Side-chain changes in a minibinder against a bacterial KaiB domain

The target is a bacterial KaiB domain-containing protein, and the sequence used here may be just one domain of it. The binding site combines exposed loops, whose backbone is available for hydrogen bonds, with a neighboring helical surface that displays proline, tryptophan and leucine side chains.

Target sequence: MTPNATIELRLYKAGNAPNSVRAVANALALCNEHGQTQQCELEIIDVLEYPWRALQDGVLVTPTLLRIRPKPTVRVIGDLSERNTVLVALDMA

The binder is an 82-residue minibinder that faces this site with three strands and the end of a helix.

Starting sequence: SDEDEFYHLLLIRPLPGGRRRLGVFAVRRLRDGRHALDVARVVADDEDEDEEDDEEEFEAFFAGYSEAQIDAVIERAAALLA

In silico complex, binder last:
Amino acid sequence: MTPNATIELRLYKAGNAPNSVRAVANALALCNEHGQTQQCELEIIDVLEYPWRALQDGVLVTPTLLRIRPKPTVRVIGDLSERNTVLVALDMA
Amino acid sequence: SDEDEFYHLLLIRPLPGGRRRLGVFAVRRLRDGRHALDVARVVADDEDEDEEDDEEEFEAFFAGYSEAQIDAVIERAAALLA
């Protein structure tokens, strides 16, 4: 039984800022929690290394999590600490 | 300051001649409820390379802005995080 849908997530963070560290941990936990029923891919991008990528995705504040697939793109700003709110926003609840 | 609610804000400044600067700034909440910006990275796509220390980068990025205009940018960023 192979799922055809992949959830593609992209997290923009900034260095080792405390809220970026929390966002990384929370995004990894979200993807791990949901990977048993849908394949979840997470790319983590540091805007201090790749600032132009953030601009290309229209990200103006970090940390910000994007759901790239499925469309439409969804954006969640913050450290992702309100797990149920984040899951609802990403339609992953 | 050591506030735990630091976000980073990305700003684009258009410059004469079609050039741009992209700035990445930490937004810190101060004890009195105001916010401060600290430069984290400024990247330019022009061929005039300025010195790149943090204070020079901040001043170059906000050249021509008044203190009130900088405060308005900070408050708009804080409102996005609310």

Every structure and binding verdict here comes from a prediction, not a measurement. Each mutant is made from the best design so far, called the parent, and is compared with it. All changes are in the binder.

The mutant p.Leu9Asn + p.Leu80Ile comes out far behind in the prediction. In the parent, Leu9 on the first strand grazes target Leu60 and Val61, and Leu80 on the second helix grazes the same valine. The mutant cannot be placed reliably on the target, so there are no new contacts to compare. A polar asparagine might disturb the binder's own packing, but the two effects cannot be separated. Both leucines stay.

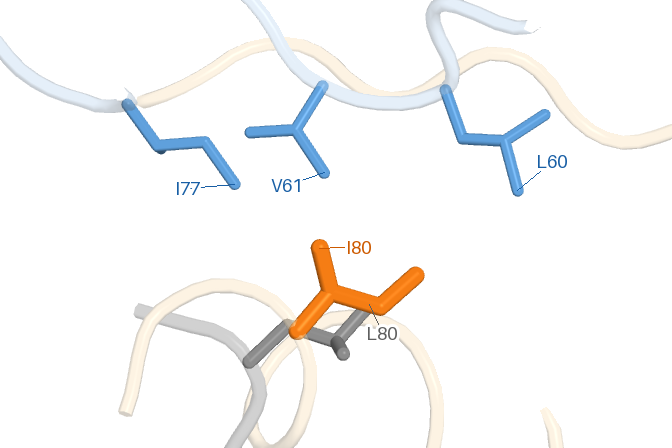
The p.Leu80Ile change, with the old side chain in gray, the new one in orange, and target Leu60, Val61 and Ile77 in blue. Here and below, any dashes link polar atoms that lie close in one sampled model; the text counts only contacts that most of the models share.

On the second strand, p.Val24Trp is predicted to be harmless, with no clear benefit. Valine rests against target Leu48, whereas tryptophan reaches target Val47, Pro51, Ala54, Leu60, Val61 and Thr62 and hydrogen-bonds to the Pro51 backbone. Binder Leu10 and Ala40 also pick up target Leu55 and Leu48, respectively. More contact evidently need not mean better predicted binding, and the valine is kept.

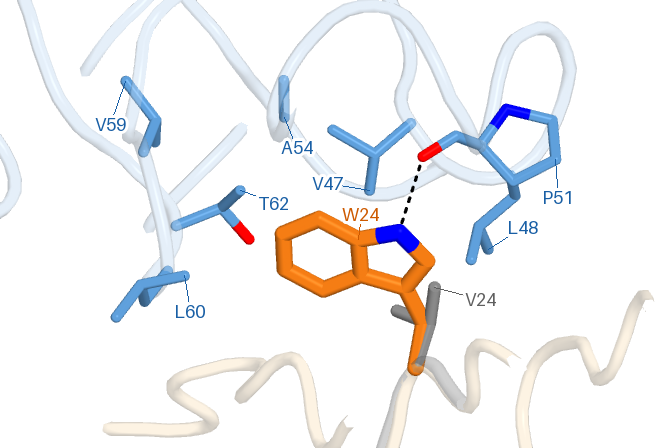
The p.Val24Trp change among target residues including Val47, Leu48, Pro51 and Leu60.

With p.Arg20Ile, the design comes out level with the parent in the prediction. Both side chains lie against target Trp52 from the second strand, which suggests that this contact does not need arginine's charge. Elsewhere, binder Leu9 gains contact with target Val61, and binder Asp45 with target Trp52. The change is not carried forward.

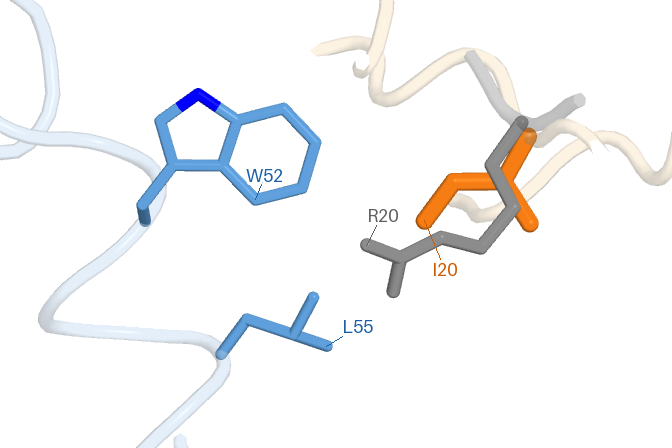
The p.Arg20Ile change beside target Trp52 and Leu55.

The pair p.His8Val + p.Leu10Ile is predicted to diminish binding greatly. In the parent, His8 and Leu10 tie the first strand to target Thr62 and Leu60 through backbone-to-backbone hydrogen bonds, while also resting on target Ala14 and Leu60. No dependable bound arrangement emerges for the mutant. Valine and isoleucine both branch next to the backbone and may crowd this close pairing, though neither can be blamed alone. The parent stands.

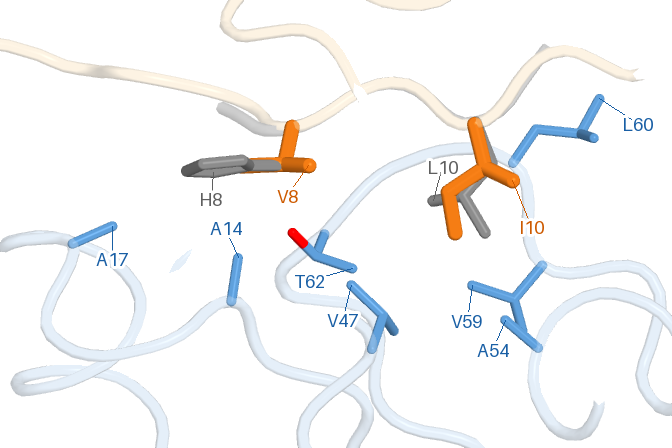
The p.His8Val + p.Leu10Ile changes near target Ala14, Ala17, Leu60 and Thr62.

For p.Asp4Gln, the predicted effect is neutral. This position lies in the loop before the first strand, and neither residue holds a lasting contact with the target, so removing the charge plausibly matters little. Nearby, binder Phe6 loses its contact with target Pro18 at no apparent cost. Aspartate remains.

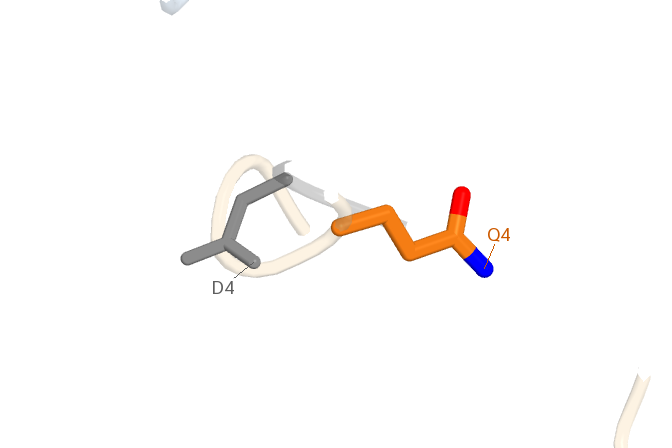
The p.Asp4Gln change, with no target residue near enough to be drawn.

The change p.Phe6Leu comes out ahead in the prediction. Phenylalanine on the first strand lies over target Ala17 and Pro18 and makes a backbone hydrogen bond to target Asn19. Leucine keeps only the hydrogen bond. Binder Tyr7 also lets go of target Pro63, while binder Asp45 meets target Trp52. Perhaps the smaller side chain lets the binder settle more comfortably, but the contacts do not clearly explain the gain. This mutant becomes the parent.

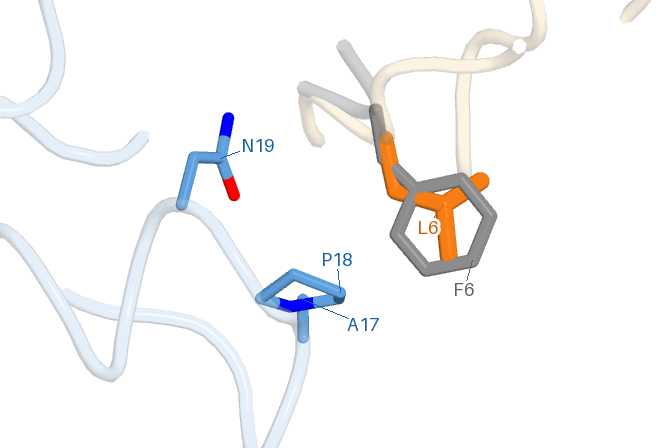
The p.Phe6Leu change next to target Ala17, Pro18 and Asn19.

Farther along that strand, p.Leu10Ser is expected to hurt. Serine preserves the backbone hydrogen bond with target Leu60 and still touches that residue, so the contact pattern looks unchanged. The likely difference is chemical: a small polar side chain covers a hydrophobic neighbor less effectively than leucine does. Leu10 is retained.

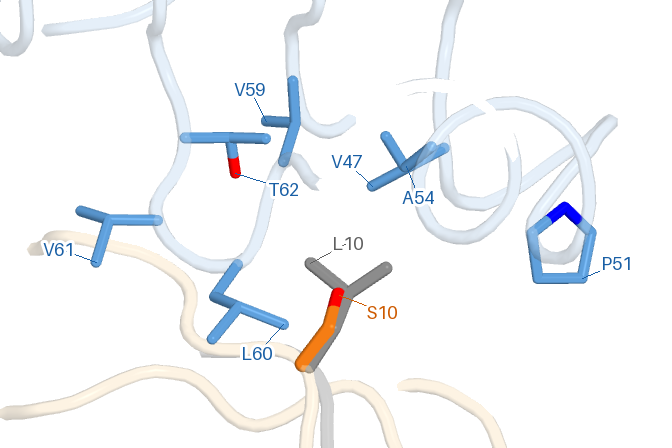
The p.Leu10Ser change with surrounding target residues, including Val47, Ala54 and Leu60.

Together, p.Glu5Ile + p.Ile12Leu are predicted to boost binding. At binder loop position 5, glutamate's salt bridge with target Arg22 gives way to a glancing contact between isoleucine and target Ala17. On the first strand, Ile12 reaches only target Leu55, while Leu12 reaches Trp52 as well. Better coverage of that hydrophobic pair is a plausible explanation, although neither change is tested alone. Both enter the parent.

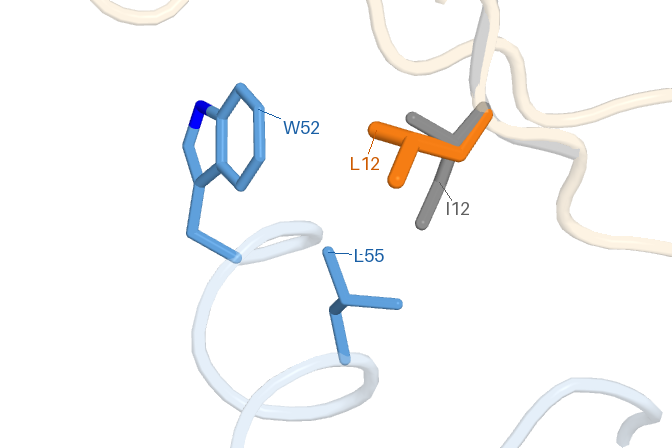
The p.Ile12Leu change alongside target Trp52 and Leu55.

The third-strand change p.Ala44Glu is expected neither to help nor to hurt. Alanine only brushes target Trp52, and glutamate does the same despite its length and charge. The position appears to be on the margin of the interface, and the parent keeps its alanine.

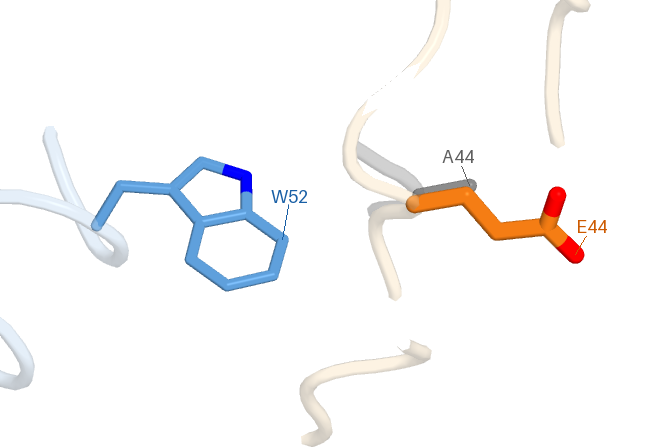
The p.Ala44Glu change near target Trp52.

For p.His8Phe + p.Arg20Ile, the predicted effect is strongly negative. Binder Phe8 keeps histidine's backbone bond with target Thr62 and its contact with Ala14, and adds target Ala17. Binder Ile20 stays on target Trp52 as arginine did, but binder Leu12 loses that ring. Because p.Arg20Ile alone was neutral in an earlier parent, suspicion falls on the larger, nonpolar ring at position 8, though a combined effect is possible. Neither change is kept.

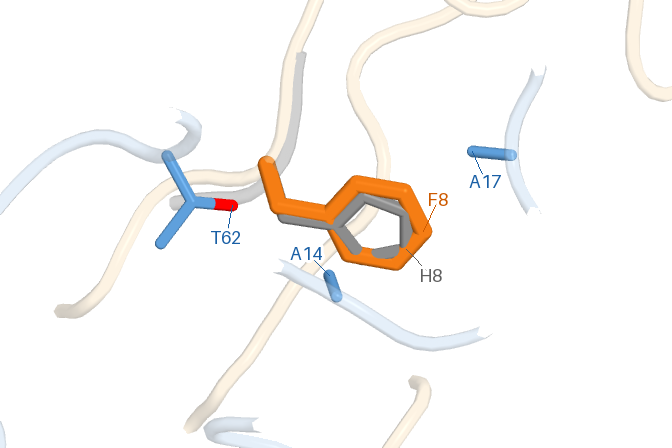
The p.His8Phe change with target Ala14, Ala17 and Thr62.

The mutant p.Arg41Asn comes out behind in the prediction. From the third strand, both arginine and asparagine hydrogen-bond to the backbone of target Leu48, so a missing bond is not the cause. The shorter, polar asparagine may cover less of the nearby surface than arginine's long carbon stem. Arginine stays.

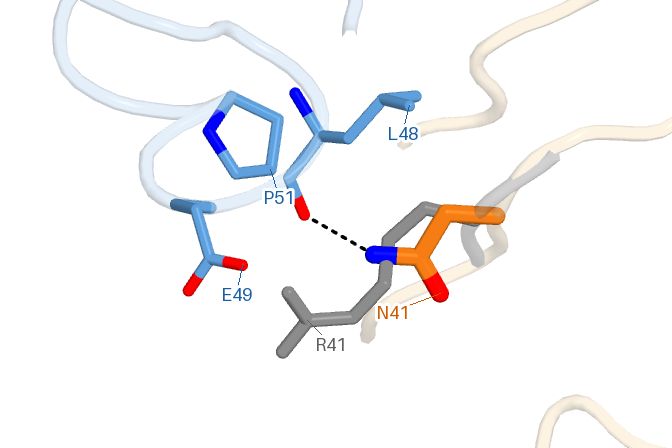
The p.Arg41Asn change beside target Leu48, Glu49 and Pro51.

Back on the first strand, p.Tyr7Gly is predicted to be helpful. Tyrosine leans on target Val61, whereas glycine, with no side chain, only skims target Asn19 and Thr62. New packing appears elsewhere, between binder Arg41 and target Leu48 and between binder Leu80 and target Val61. Removing the ring may let other parts of the binder sit closer. Glycine is carried forward.

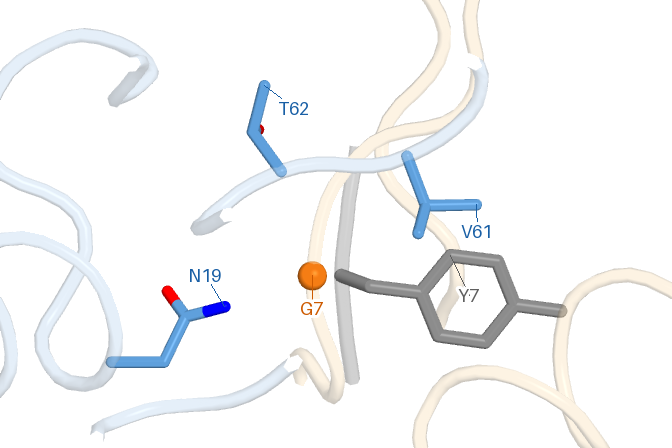
The p.Tyr7Gly change near target Asn19, Val61 and Thr62.

The predicted effect of p.Leu22Ile is negligible. Leucine on the binder's second strand covers target Pro51 and Trp52, and isoleucine holds both while adding Leu55. Binder Leu10 gains target Val47, but binder Arg41 loses its packing against target Leu48. These shifts may offset one another, and the parent is unchanged.

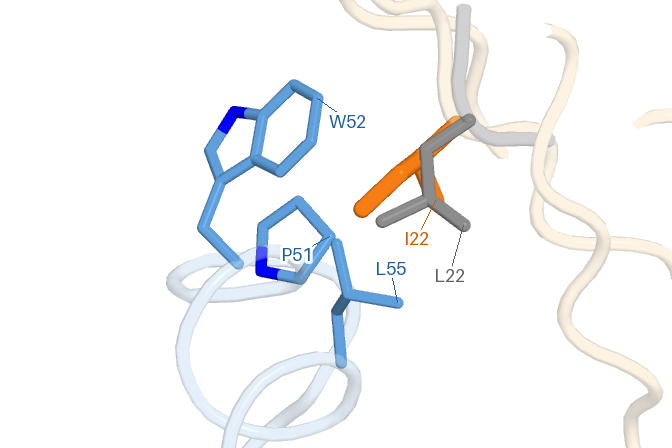
The p.Leu22Ile change with target Pro51, Trp52 and Leu55.

The change p.Arg20Lys comes out about even in the prediction. Lysine preserves the positive charge but makes only faint contact with target Trp52, where arginine lies against the ring. Taken with the single isoleucine mutant, this suggests a fairly permissive position. The design continues with arginine.

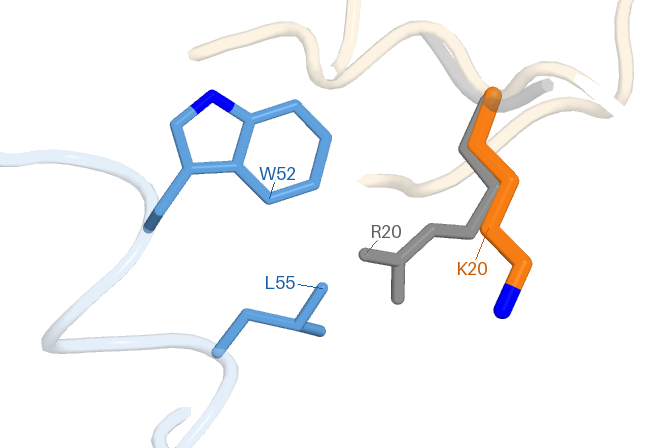
The p.Arg20Lys change next to target Trp52 and Leu55.

The mutant p.His8Met is predicted to diminish binding. Like histidine, methionine contacts target Ala14 and pairs its backbone with target Thr62, so the contacts leave the loss unexplained. Every replacement tried here is nonpolar, which hints that histidine's compact, polar ring suits the spot, although only methionine is tested alone. His8 remains.

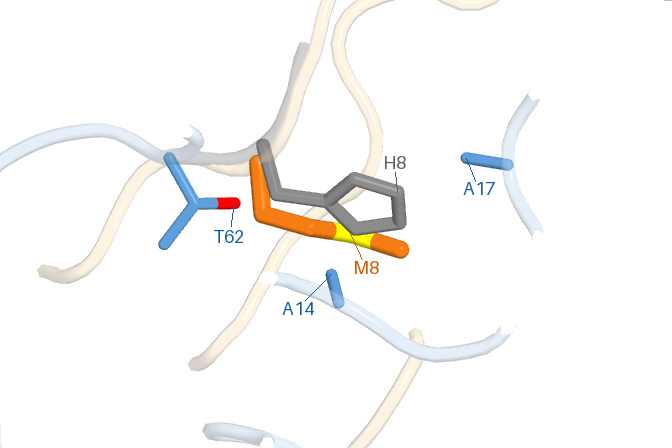
The p.His8Met change among target Ala14, Ala17 and Thr62.

In the second helix, p.Leu80Val is predicted to be harmless but brings no gain. Leucine and valine both nestle against target Val61 and Ile77, so a somewhat shorter hydrophobic side chain seems sufficient for this patch. The parent keeps leucine.

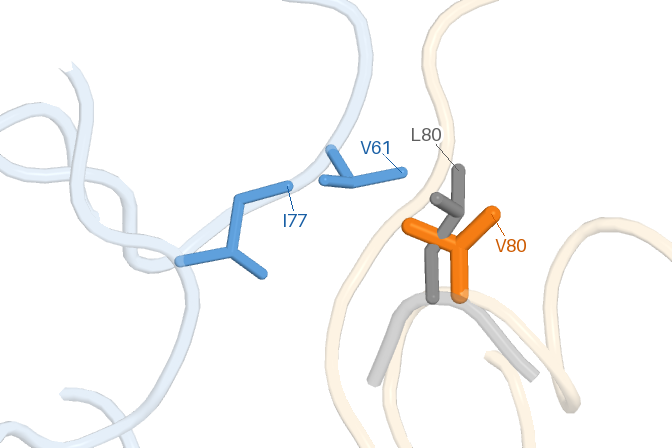
The p.Leu80Val change beside target Val61 and Ile77.

With p.Arg41Met, predicted binding stays about the same. Arginine now both packs against target Leu48 and bonds to its backbone. Methionine gives up the hydrogen bond but lies along target Leu48 and Pro51. Since asparagine kept the bond in an earlier parent and still fell behind, length and nonpolar surface may matter more here than the bond itself. Methionine is not adopted.

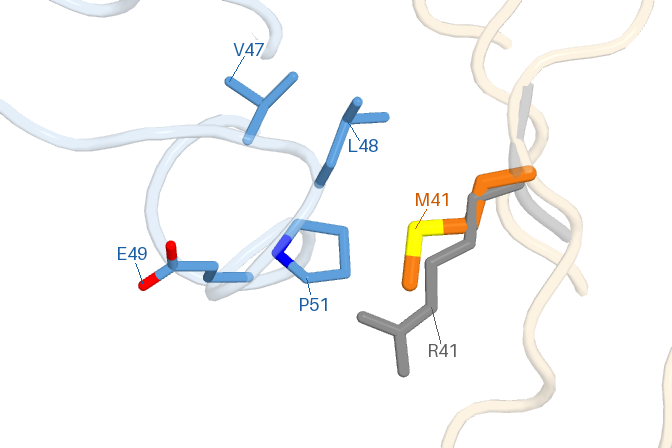
The p.Arg41Met change with target Val47, Leu48, Glu49 and Pro51.

The change p.Gly7Leu is predicted to be harmful. Where glycine just skirts target Asn19 and Thr62, leucine presses on target Val61, as tyrosine once did. Meanwhile, binder Arg41 loses its packing against target Leu48, and binder Leu81 comes away from target Val61. Both bulky residues thus seem to gain a local contact at the expense of the wider fit. Glycine stays.

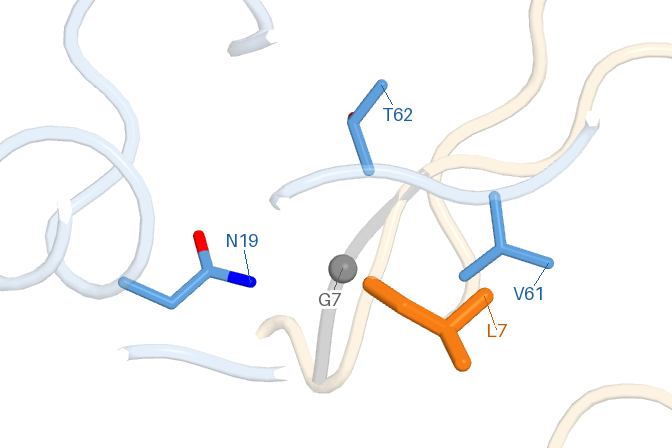
The p.Gly7Leu change alongside target Asn19, Val61 and Thr62.

The best design of the series carries p.Glu5Ile + p.Phe6Leu + p.Tyr7Gly + p.Ile12Leu. It comes out far ahead of the start in the prediction, and its interface is modelled with confidence.

Final sequence: SDEDILGHLLLLRPLPGGRRRLGVFAVRRLRDGRHALDVARVVADDEDEDEEDDEEEFEAFFAGYSEAQIDAVIERAAALLA

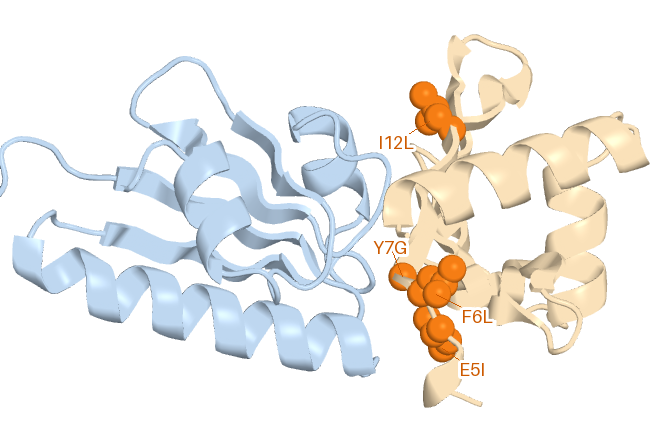
The whole final complex, with the target in pale blue, the binder in pale orange, and side chains that differ from the start as orange spheres.

The predictions favor a binder whose first strand makes backbone hydrogen bonds from positions 6, 8 and 10 to target Asn19, Thr62 and Leu60. Along that strand they prefer leucine to phenylalanine at 6, glycine to tyrosine or leucine at 7, histidine at 8 and leucine at 10. Leucine at 12, spanning target Trp52 and Leu55, is favored in combination with isoleucine at 5.

Around that strand, the favored design supplies mostly hydrophobic cover. Binder Leu22 and Val43 meet target Pro51 and Trp52, binder Val24 and a long arginine or methionine at 41 meet target Leu48, and binder Leu80 and Leu81 meet target Val61. Binder positions 4, 20, 22, 24, 44 and 80 tolerate the single changes tried without benefiting from them. The predictions argue against bulk at 7, nonpolar replacements at 8 and short polar residues at 10 or 41, and they call for caution with paired changes that disturb positions 8 to 10, where the binder's backbone meets the target's.